User: The target is a phage tail tube protein from Eubacteriales: MAKKIAGVDVLLMVEIGGQKVAIGGQKGASLTRTAETIDVTDKTSGGWSESIMGLKSWSIECEGLVTLGDQGLEHLHTCFDNGTLIDAVIKVGGNDGYSYKGKVLLTEFPEEYAQDDAATYSATLQGVSALVRTNNTPVQE
The starting design is a minibinder: SEYERALRAAERAETLEELYEVNEEFVRRLLGGPFSMRQIKEIFEAFLRDTAEIQERLARRAQ
How does it sit?

Expert: All structures and binding outcomes here are computed predictions, with nothing measured in an assay. The binder lays its second and third helices against a site made largely of strands and loops. From helix 2, Y20 rests on target S129 and A130, E24 on K103 and V128, V27 on V128, R28 on L85, and L31 on G83, L85 and L105. From helix 3, M37 and I40 meet target L105, K41 meets T107, F44 meets V128, L48 and A52 meet L55, and E56 meets M53.

User: What do Y20F and E56Y together do to affinity?

Expert: They reduce predicted affinity. F20 loses the hydroxyl but stays on target S129 and A130, while Y56 reaches target I52 as well as M53. Binder V27 and A52 also gain contacts, so the contacts don't explain the decline. The starting design stays.

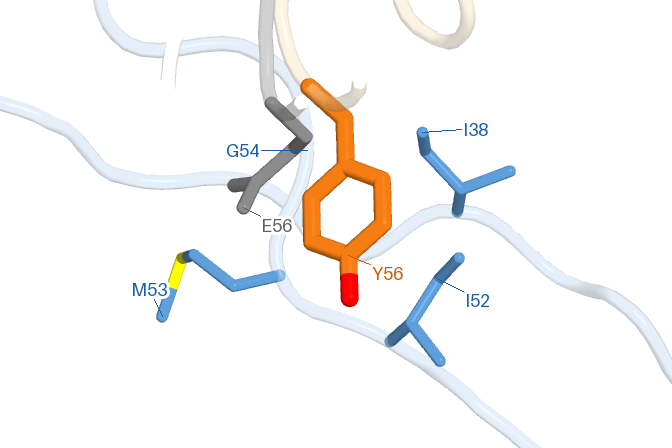
E56Y beside target I38, I52, M53 and G54, with the old side chain gray, the new one orange and target residues blue. In every panel, a dashed line is a polar contact in that particular model; only those that persist from model to model count as bonds in the text.

User: Do Y20A, E24Q, L31V and L48I weaken the interaction?

Expert: Yes, the predicted interaction is far weaker, and the binder has no reliable placement. Y20A removes the ring against target S129 and A130, L31V shortens the side chain reaching L85 and L105, and the other mutations alter a charge and a shape. Lost packing is a plausible cause, but no single mutation can be blamed.

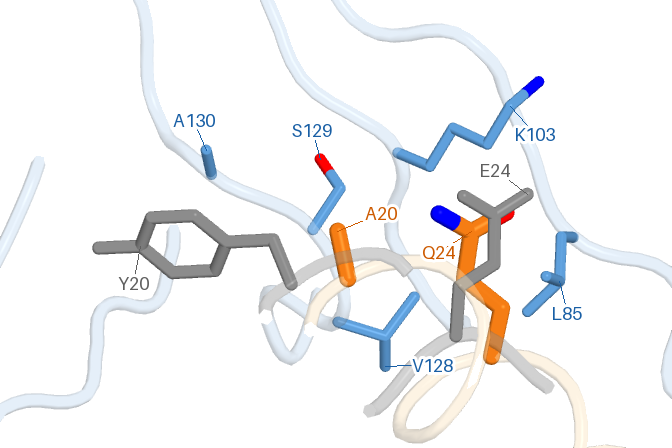
E24Q and Y20A with target K103, V128, S129 and A130.

User: Does Q63H make this a better binder?

Expert: Yes, in the prediction, and it becomes the best design so far. Neither residue at the binder's tip holds a steady target contact, so the cause is unclear, but the pose shifts. Binder Y20 and Q55 gain hydrogen bonds to the backbone of target M53 and G54, respectively, and R38 forms a salt bridge with target E108. Binder L48 leaves target L55.

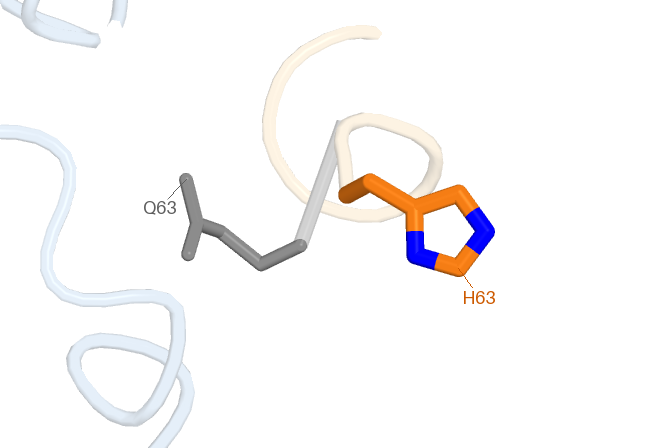
Q63H, with the old binder laid onto the new pose and no target residue near enough to draw.

User: Before I order Y20W with R60K, do they hurt binding?

Expert: No, they are predicted to help, and both carry forward. Y20 was hydrogen bonding to the backbone of target M53 and L55. W20 gives that up and spreads its larger ring over target W58 and V128, alongside S129 and A130. Binder E24 gains a backbone-to-backbone hydrogen bond with target V128. Position 60 has no steady contact either way, which points toward the tryptophan.

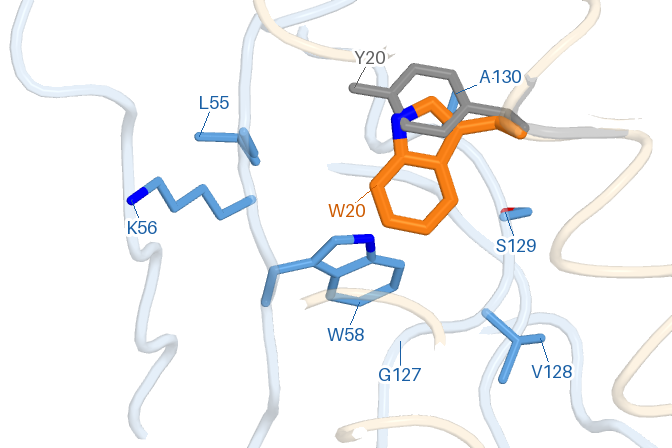
Y20W among target W58, V128, S129 and A130.

User: Suppose W20Y were present, with K60 kept. Would the binder be poorer?

Expert: Yes, poorer in the model, which isolates the benefit of W20. Tyrosine recovers its hydrogen bonds but loses target W58 and V128, and binder E24 loses its backbone bond. Broad ring packing seems to be worth more here than those polar contacts. W20 stays.

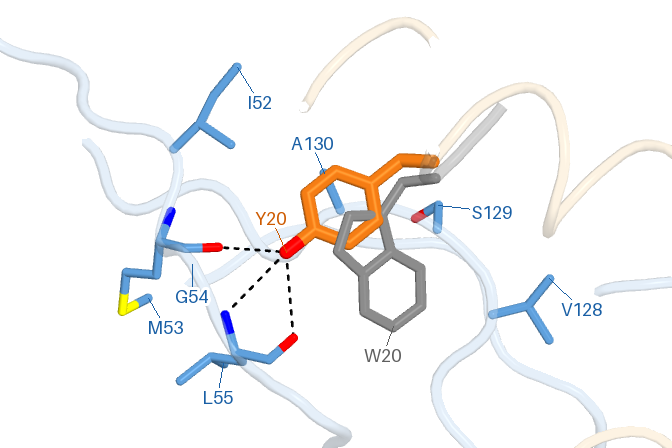
W20Y with target I52, M53, L55, S129 and A130.

User: With E24F, does the binder become less sticky?

Expert: Yes, it is predicted to be less sticky. F24 touches target L85, K103 and V128, but the backbone bond to V128 disappears and binder R28 leaves L85. The ring may nudge the helix out of place, and it also removes a negative charge near positive target K103. E24 stays.

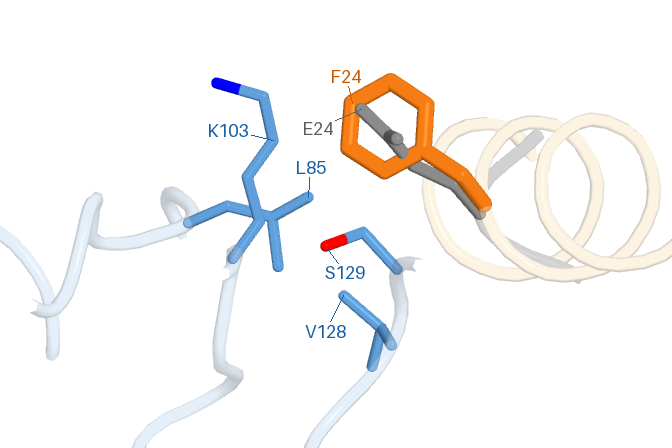
E24F next to target L85, K103 and V128.

User: What do M37R, T51G, Q55R and E56A do to affinity?

Expert: They raise predicted affinity, giving a new best design so far. M37 lay on target G83, L105 and T107; R37 keeps T107, rests on F80 and hydrogen bonds to its backbone. Binder R55 trades glutamine's bonds to the target backbone for a salt bridge with E36 and packing on K56. G51 has no steady contact, and A56 only grazes target I38. Binder W20 also gains target K56. The credit belongs to the group.

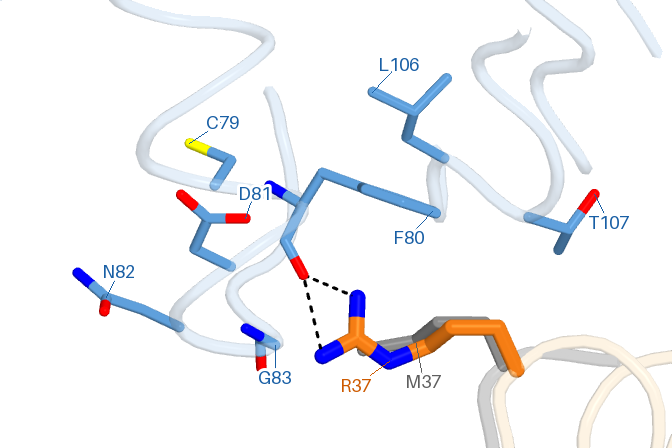
M37R beside target F80, G83 and T107.

User: Does L31Y weaken the interaction?

Expert: Yes, the modelled interaction is far weaker. Y31 keeps leucine's partners, target G83, L85 and L105, and adds T84. Elsewhere, binder K60 gains a hydrogen bond, but W20 loses target W58 and R55 loses target K56. The ring may be too bulky for this patch and tilt the binder. L31 stays.

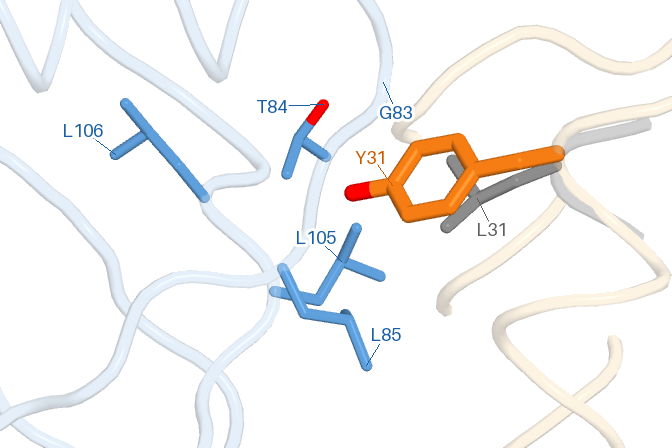
L31Y against target G83, T84, L85 and L105.

User: Do R37P and R55L make it a better binder?

Expert: No, predicted binding is about the same, so the arginines stay. P37 keeps target T107 but loses F80, and binder L55 keeps target K56 but loses the salt bridge to E36. Neither arginine appears essential. Binder W20 also loses target W58, so that loss alone probably doesn't explain the L31Y result.

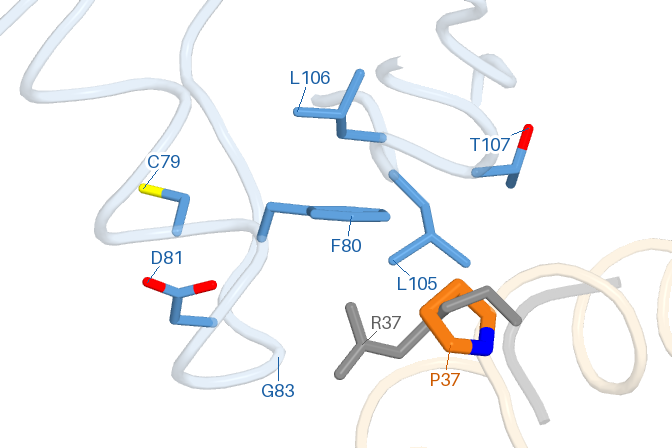
R37P near target F80 and T107.

User: Before I order V27A, R37N, R38L and R55F together, do they hurt binding?

Expert: Yes, predicted binding suffers badly. A27 still touches target V128, with less bulk. N37 hydrogen bonds to the backbone of target L106 instead of F80. L38 lies against target E108 without a salt bridge, and F55 leaves E36 for target M53, G54 and L55. Binder W20 loses target K56 and W58. Since positions 37 and 55 have tolerated change, thinner packing at 27 or the lost charge at 38 may matter, but neither is isolated.

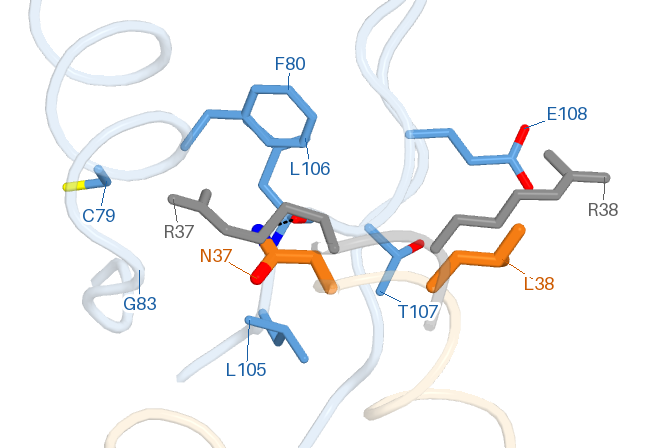
R37N and R38L with target F80, L106, T107 and E108.

User: Suppose W20I, V27F, R28L and F44A were present. Would the binder be poorer?

Expert: Yes, far poorer by prediction, with no dependable pose. Binder W20, V27 and F44 all surround target V128, and this mutant shrinks both aromatic residues while enlarging the valine. R28L removes a positive charge near target K103, but any relief is not enough. Disrupted packing around V128 is the likely explanation.

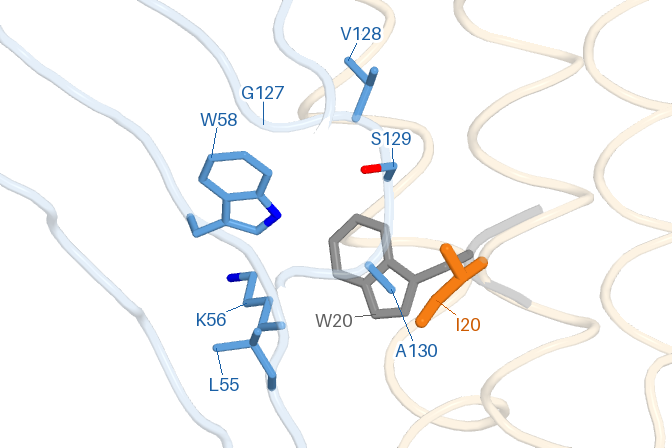
W20I laid onto the earlier design's pose, near target K56, W58 and V128.

User: With E24M, R37D, L48V and A56G, does it become less sticky?

Expert: Yes, it is expected to be much less sticky, and its position becomes uncertain. M24 removes the acid beside target K103. D37 puts a negative charge where arginine bonded to the backbone of target F80. Binder L48 and A56 hardly touched the target, though valine and glycine could weaken their helix. These possibilities can't be separated.

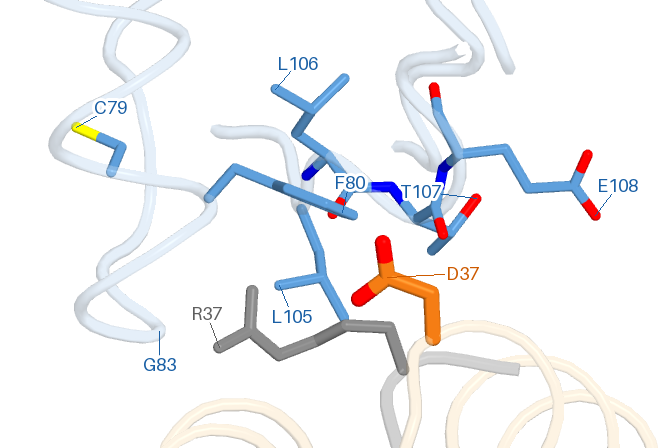
R37D laid onto the earlier design's pose, near target F80, T107 and E108.

User: What do W20Y, E24R, K41A and R49N do to affinity?

Expert: They sharply reduce predicted affinity, leaving no trustworthy pose. W20Y has already been unfavorable alone, and R24 would put a positive charge near both target K103 and binder R28, where repulsion is plausible. K41A trims the side chain on target T107, while R49 only brushed target K56.

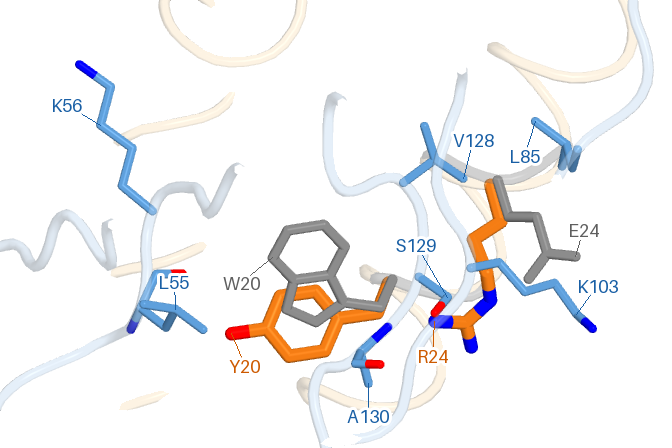
W20Y and E24R laid onto the earlier design's pose, near target K103, V128, S129 and A130.

User: Do R38N and E45Q weaken the interaction?

Expert: No, the predicted interaction is essentially unaffected, and neither is kept. N38 loses the salt bridge and only skims target E108, while Q45 turns a faint contact with target Q126 into a hydrogen bond. The changes may cancel, or both may matter little.

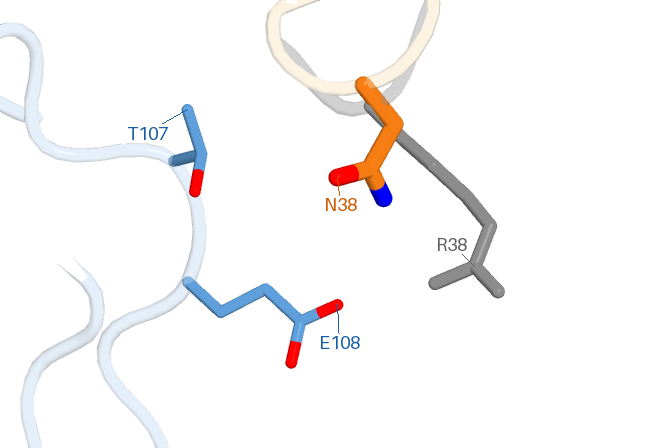
R38N beside target T107 and E108.

User: Does K41N make it a better binder?

Expert: No, it is no different in the model. Asparagine rests on target T107 as lysine does, suggesting that this contact needs neither the length nor the charge. K41 stays.

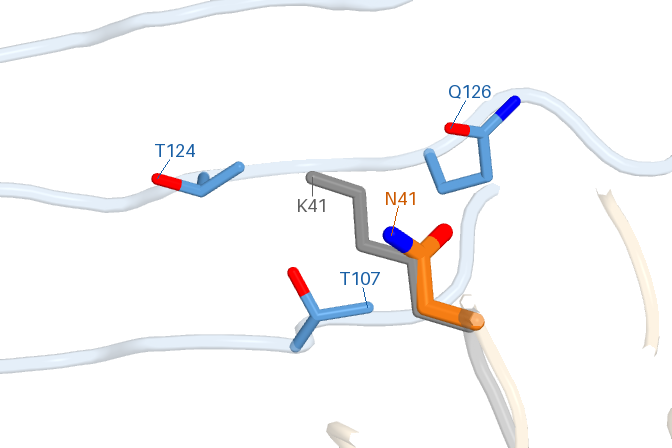
K41N with target T107, T124 and Q126.

User: Before I order R49N with R55L, do they hurt binding?

Expert: No, the pair is predicted to be essentially neutral, and is not carried forward. N49 forms a hydrogen bond with target K56, which arginine scarcely reached. Binder L55 replaces the salt bridge with packing on target E36, G54 and K56. Again that salt bridge looks replaceable.

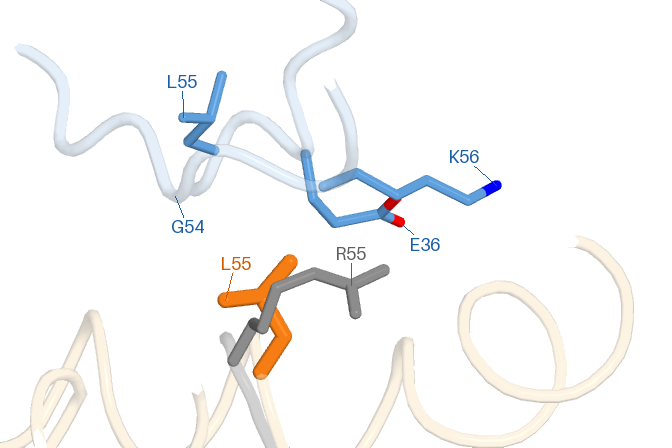
R55L against target E36, G54 and K56.

User: Which design is best overall?

Expert: The one carrying Y20W, M37R, T51G, Q55R, E56A, R60K and Q63H. It is predicted to bind far better than the start, with a confidently modelled interface in which H63 now rests on target I52.
Its sequence is: SEYERALRAAERAETLEELWEVNEEFVRRLLGGPFSRRQIKEIFEAFLRDGAEIRARLAKRAH

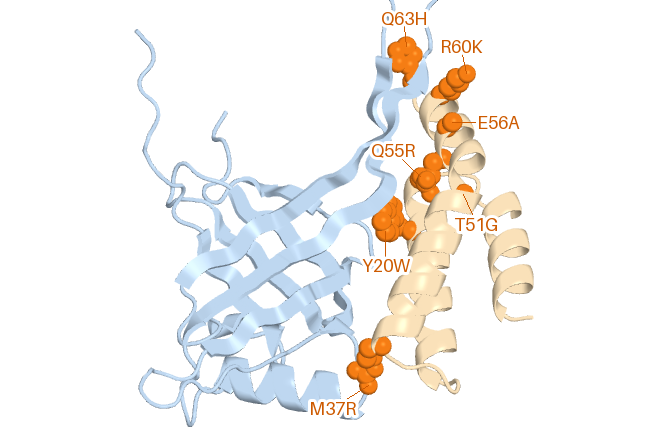
The final complex, with the target pale blue, the binder pale orange and side chains that differ from the start as orange spheres.

User: What does this target want from a binder?

Expert: The predictions favor nonpolar packing around target V128 and L105. At binder position 20 they favor tryptophan, whose broad ring covers V128 and its neighbors. At 24 they favor glutamate beside target K103, with the backbone placed to bond to V128, and at 31 leucine rather than a bulky tyrosine. Binder V27, I40 and F44 complete this nonpolar face, though none is tested alone. Histidine is favored at 63 for unclear reasons.

The surrounding positions look more permissive. Arginines at binder 37, 38 and 55 meet target F80, E108 and E36, yet each can be replaced in some combination at little predicted cost, and 41 accepts asparagine. The predictions argue against shrinking W20, putting phenylalanine at 24 or tyrosine at 31, and changing several central packing residues at once.